Substitutions in a minibinder against a HigA2-like protein

The target is a HigA2-like helix-turn-helix domain-containing protein from a Thiotrichaceae bacterium.

Target sequence: MTTHQTKSSGNVFADLGIEDSANFKIRAELMMAIDQWVHSSRLKQKDAAEILGIKQSRVSDLVNGKIDKFTVDFLINLLALTEQKVELKIKAA

Starting binder sequence: SEEERKRIARMLFKILLSIPGVSPEKAEKFLAEHGKYSEDENEISFIFVDENGNEYYSFRLIKKQ

All structures and binding effects described here are computed predictions, not measurements.

The first candidate carries E55G, in a binder loop where the glutamate's backbone hydrogen-bonds to target S8. Predicted affinity drops, and the starting design remains the baseline. The variant cannot be placed reliably on the target. Glycine can make the same backbone bond, but its flexibility may loosen the loop.

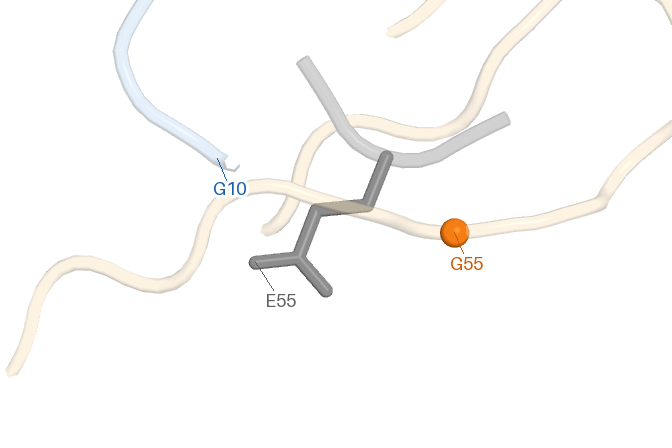
E55G, laid onto the earlier design's pose near target G10, with the old side chain gray, the new one orange and target residues blue. Throughout, dashed lines are the polar contacts of just the one model drawn; a bond that most other predictions lack is treated as absent in the text.

The next candidate combines S18R and Y57F. S18, in the binder's first helix, hydrogen-bonds to the backbone of target G65, while Y57, in the third strand, rests against target V12, K25 and M32. With both introduced, predicted affinity rises, and the pair enters the baseline. R18 lies along target K66 and I67 and forms a salt bridge with D68, while F57 meets target F13, K25 and E29. The charge pairing and the more hydrophobic ring could each help, but neither is tested alone.

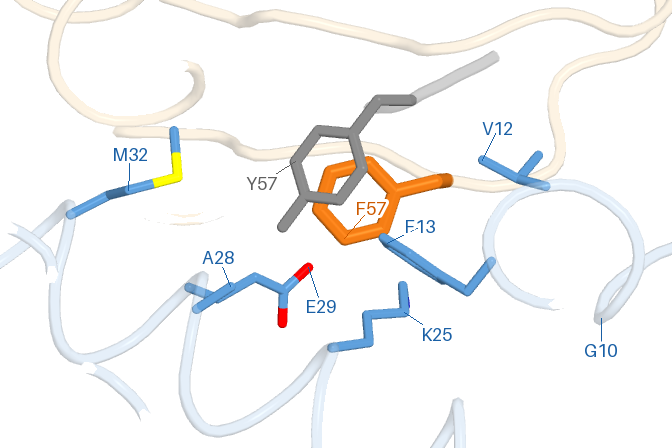
Y57F with target V12, F13, K25, E29 and M32.

I15N changes a first-helix isoleucine that sits among target F24, A28, G65 and I67. Modelled binding deteriorates, so I15 stays. No dependable bound structure emerges, probably because a polar amide is a poor match for this largely nonpolar pocket.

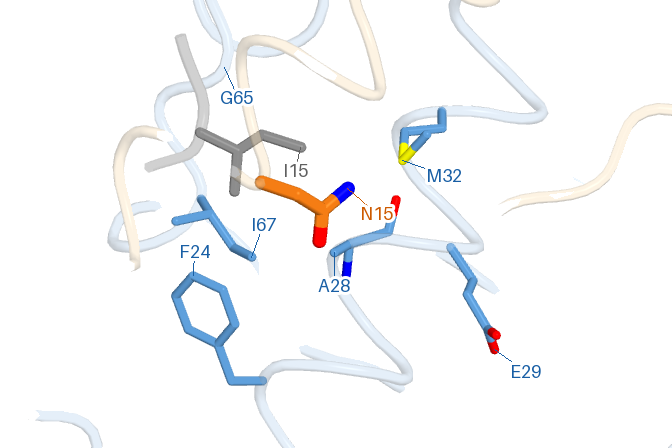
I15N, laid onto the earlier design's pose, among target F24, A28, G65 and I67.

Next door, K14R replaces a lysine that hydrogen-bonds to the backbone of target V63 and leans against N64. Expected binding is essentially unaltered, and the baseline keeps lysine. Arginine reproduces both interactions, suggesting that either long, positively charged side chain can serve.

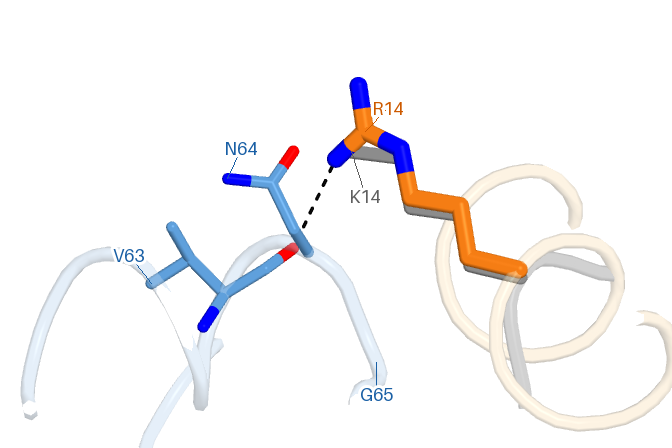
K14R beside target V63, N64 and G65.

I15W substitutes the isoleucine held by target F24, A28, G65 and I67. Predicted binding is far lower, and the substitution is dropped. The position of the binder becomes uncertain. Tryptophan is hydrophobic but probably too bulky, so together with I15N it suggests a pocket selective for both size and polarity.

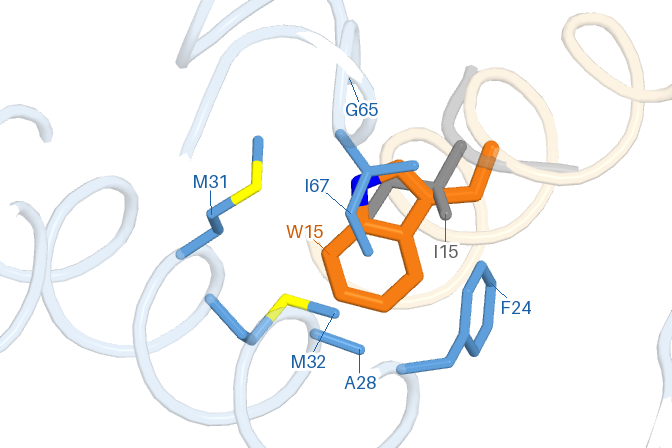
I15W with target F24, A28, M31, M32, G65 and I67.

L12D changes a first-helix leucine that lies against target M32. The predicted outcome is a steep decline, and leucine stays. The complex has no trustworthy arrangement. A carboxylate beside methionine would shed water without gaining a charged partner, and aspartate also tends to destabilize helices.

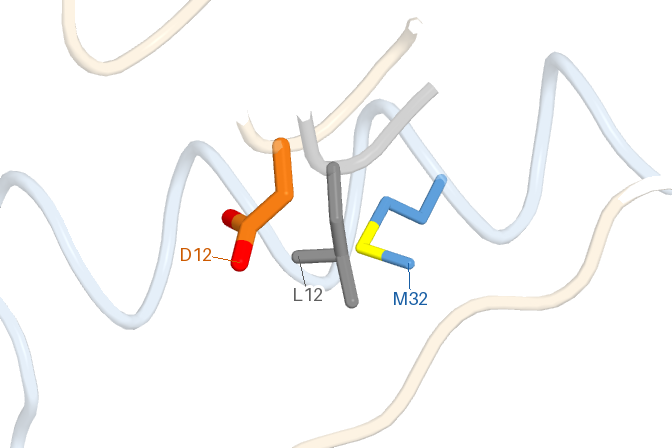
L12D next to target M32.

In the binder's second strand, F48L replaces a ring that contacts target V12. This brings a gain in predicted affinity, and L48 joins the baseline. The leucine touches target F13 instead. A smaller, more flexible hydrophobic side chain may settle more easily against this part of the target.

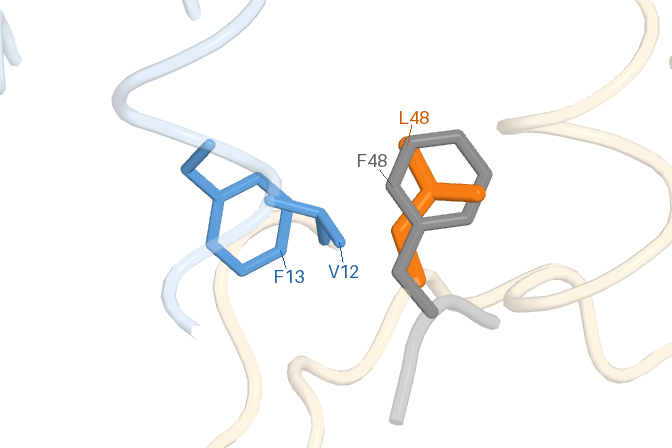
F48L near target V12 and F13.

I8K alters a first-helix residue that only grazes target M32 and Q36. With lysine introduced, computed affinity falls sharply, so I8 is retained. No binding geometry can be assigned with confidence. The light original contacts do not explain so large an effect, although isoleucine may also support the binder's own fold.

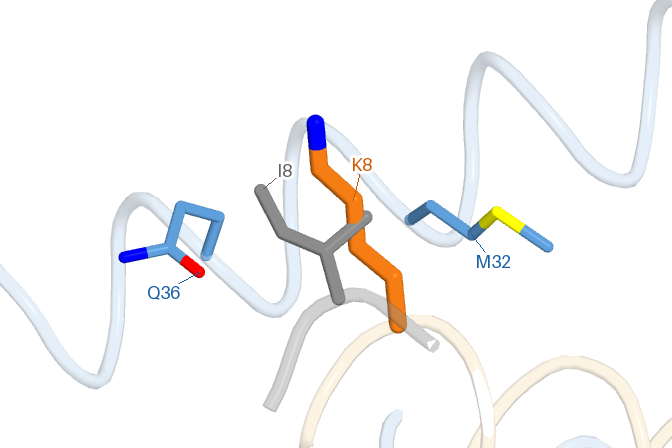
I8K near target M32 and Q36.

The next candidate pairs L12D with K14L, replacing the leucine against target M32 and the lysine that engages target V63 and N64. Predicted binding deteriorates greatly, and neither substitution is kept. The binder's placement is unresolved. Leucine cannot make lysine's side-chain hydrogen bond, but L12D alone already caused a large predicted loss, so little can be concluded about K14L.

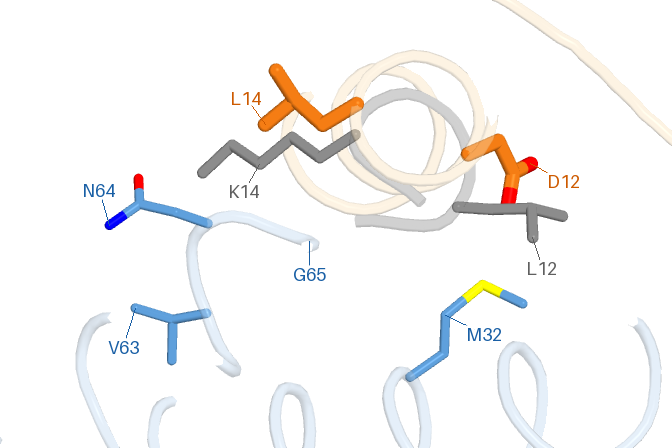
K14L and L12D with target M32, V63, N64 and G65.

V22S and S58D come together. V22, in a binder loop, contacts target L16, while S58, in the third strand, brushes target E29. Expected binding is greatly diminished, leaving the baseline as it is. S22 has no consistent partner, D58 skims target K25 and E29, and binder F30 also loses target L16. Uncovering that leucine and placing an acid near a glutamate are both plausible costs, which this candidate cannot separate.

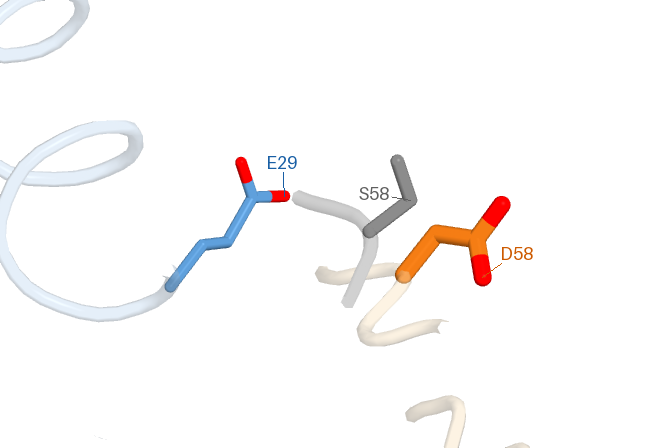
S58D beside target E29.

Another pair is M11L and L61I. M11 reaches from the first helix to target M31, M32, D35, L62, V63 and G65, while L61, in the third strand, meets target Q36. Predicted binding is lower, and both original residues stay. I61 still meets Q36, but L11 loses target M31, L62 and G65. Methionine's longer, flexible chain may fill this site better, though L61I could share responsibility.

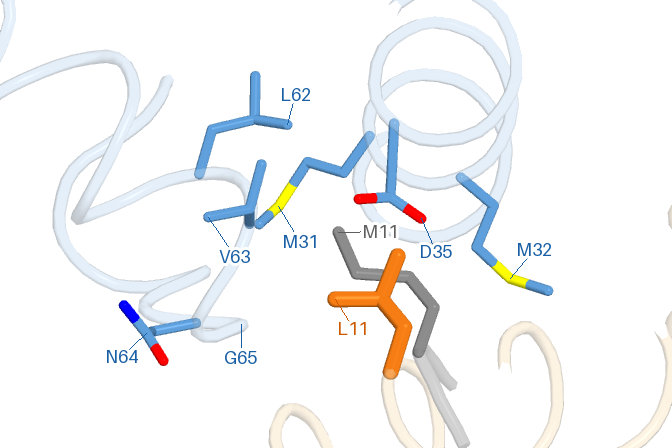
M11L among target M31, M32, D35, L62, V63 and G65.

F30Y adds a hydroxyl to a second-helix ring that touches target V12, F13 and L16. The predicted outcome is little change, and F30 remains. Tyrosine keeps V12 and L16 but exchanges F13 for target D15, and binder L48 also loses target F13. The gains and losses may roughly cancel.

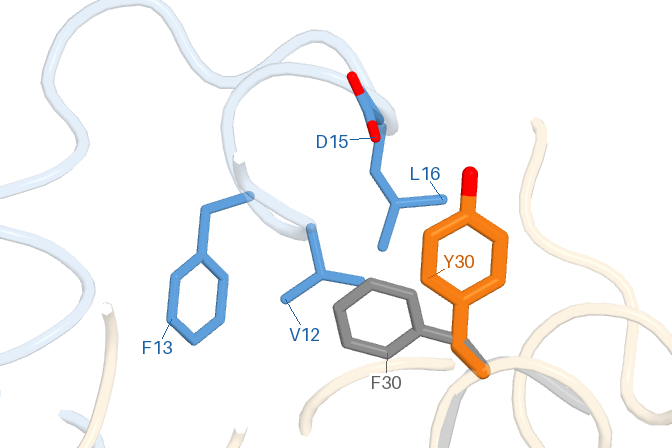
F30Y with target V12, F13, D15 and L16.

N52D changes a binder loop residue with no persistent target contact. Predicted affinity shows a gain, and D52 enters the baseline. The aspartate has no regular partner either, although binder Y56 gains a hydrogen bond to target S21. Direct contacts do not explain the result, which may reflect loop shape or longer-range electrostatics.

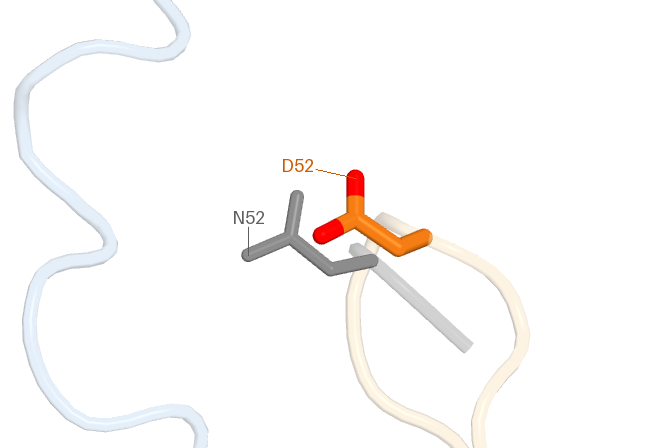
N52D, with no target residue close enough to be drawn.

F30Y is now made on the baseline containing D52, where the phenylalanine still touches target V12, F13 and L16. With tyrosine introduced, modelled affinity falls, and F30 is kept. Y30 loses target F13, this time without reaching D15. Binder H34 and L48 also lose target V12 and F13 respectively, and binder Y56 loses a hydrogen bond to target N11. The hydroxyl seems to offer no advantage here, and its cost may depend on the surrounding sequence.

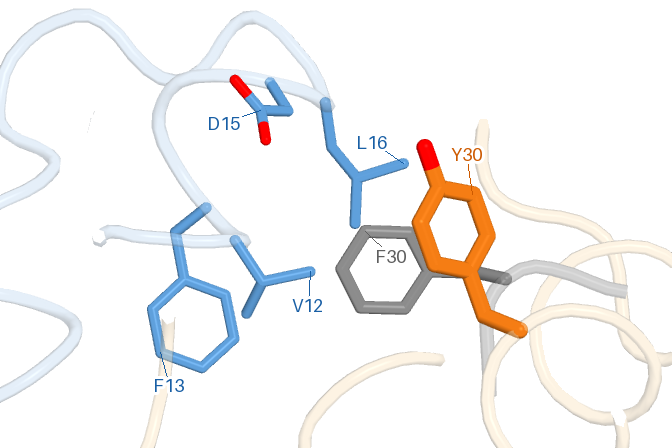
F30Y on the baseline containing D52, with target V12, F13, D15 and L16.

D50L replaces a binder loop aspartate in glancing contact with target G10 and V12. Predicted binding deteriorates severely, so aspartate stays. L50 only brushes target S8, while binder H34 loses target V12 and binder Y56 loses a backbone hydrogen bond to target K25. Aspartate often stabilizes turns, so it may matter here by positioning its neighbors.

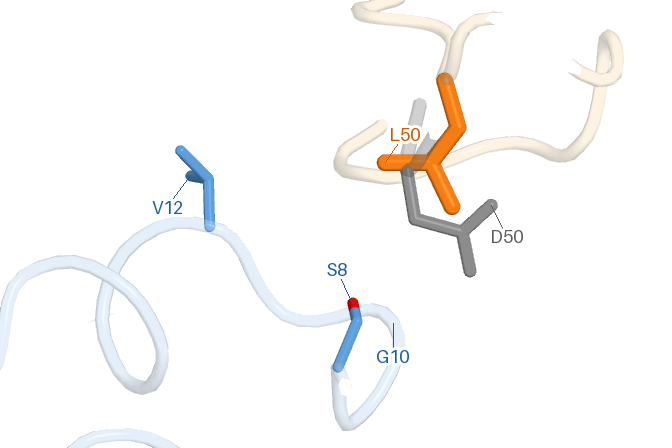
D50L near target S8, G10 and V12.

F30I exchanges the ring against target V12, F13 and L16 for a smaller, branched side chain. Expected binding is improved, and I30 joins the baseline. Isoleucine touches only target L16, and some nearby contacts disappear. However, binder I19 gains target F13, binder F57 gains target V12, and binder Y56 forms a backbone-to-backbone hydrogen bond with that valine. Less bulk may let this target segment settle against the binder's strand, which would also fit tyrosine's failure to help.

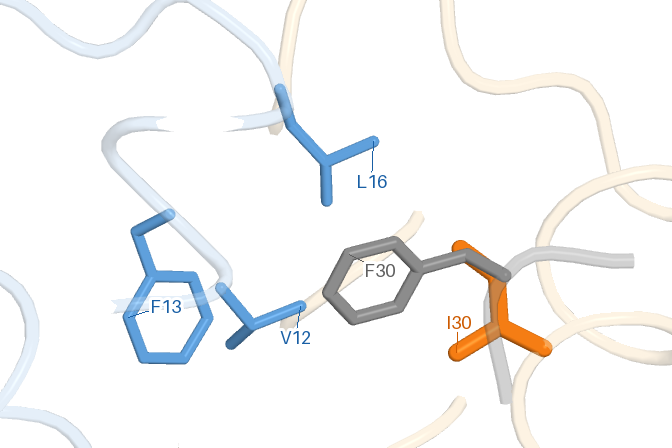
F30I with target V12, F13 and L16.

The best design overall carries S18R, F30I, F48L, N52D and Y57F, and is predicted to bind far better than the start. Its interface is modelled with confidence. In this structure binder L48 rests against target V12, and D52 forms a salt bridge with target K7 that was not evident when the substitution was first made.

Final binder sequence: SEEERKRIARMLFKILLRIPGVSPEKAEKILAEHGKYSEDENEISFILVDEDGNEYFSFRLIKKQ

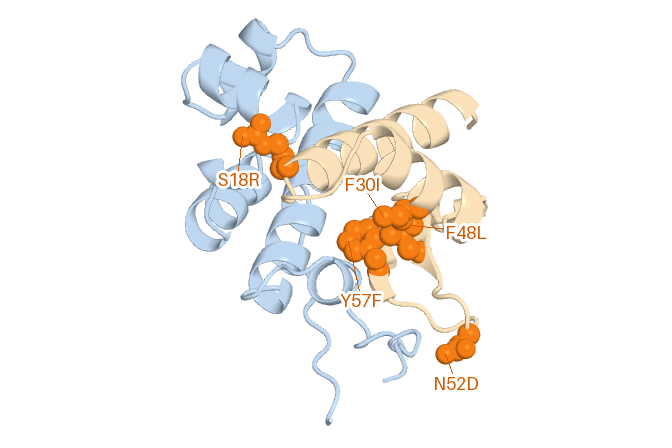
The whole final complex, with the target pale blue, the binder pale orange and side chains that differ from the start as orange spheres.

The predictions favor a hydrophobic face on the binder's first helix, with methionine at 11 reaching target M31 and L62, leucine at 12 against target M32, isoleucine at 15 between target F24, A28 and I67, and isoleucine kept at 8. Charged residues border this face: binder R7 pairs with target D35, R18 pairs with target D68, and lysine or arginine at 14 bonds to the backbone of target V63.

Around target V12, F13 and L16, the predictions favor moderately sized aliphatic residues, with I30 and L48 preferred to phenylalanine, alongside binder I19 and V22. The third strand adds the backbone pairing of Y56 and the rings of F57 and F59 against target M32, while the preceding loop fares best with aspartates at 50 and 52. The models argue against lysine at 8, aspartate at 12, polar or oversized residues at 15, tyrosine at 30, leucine at 50 and glycine at 55. They also disfavor V22S with S58D and M11L with L61I, though only as pairs.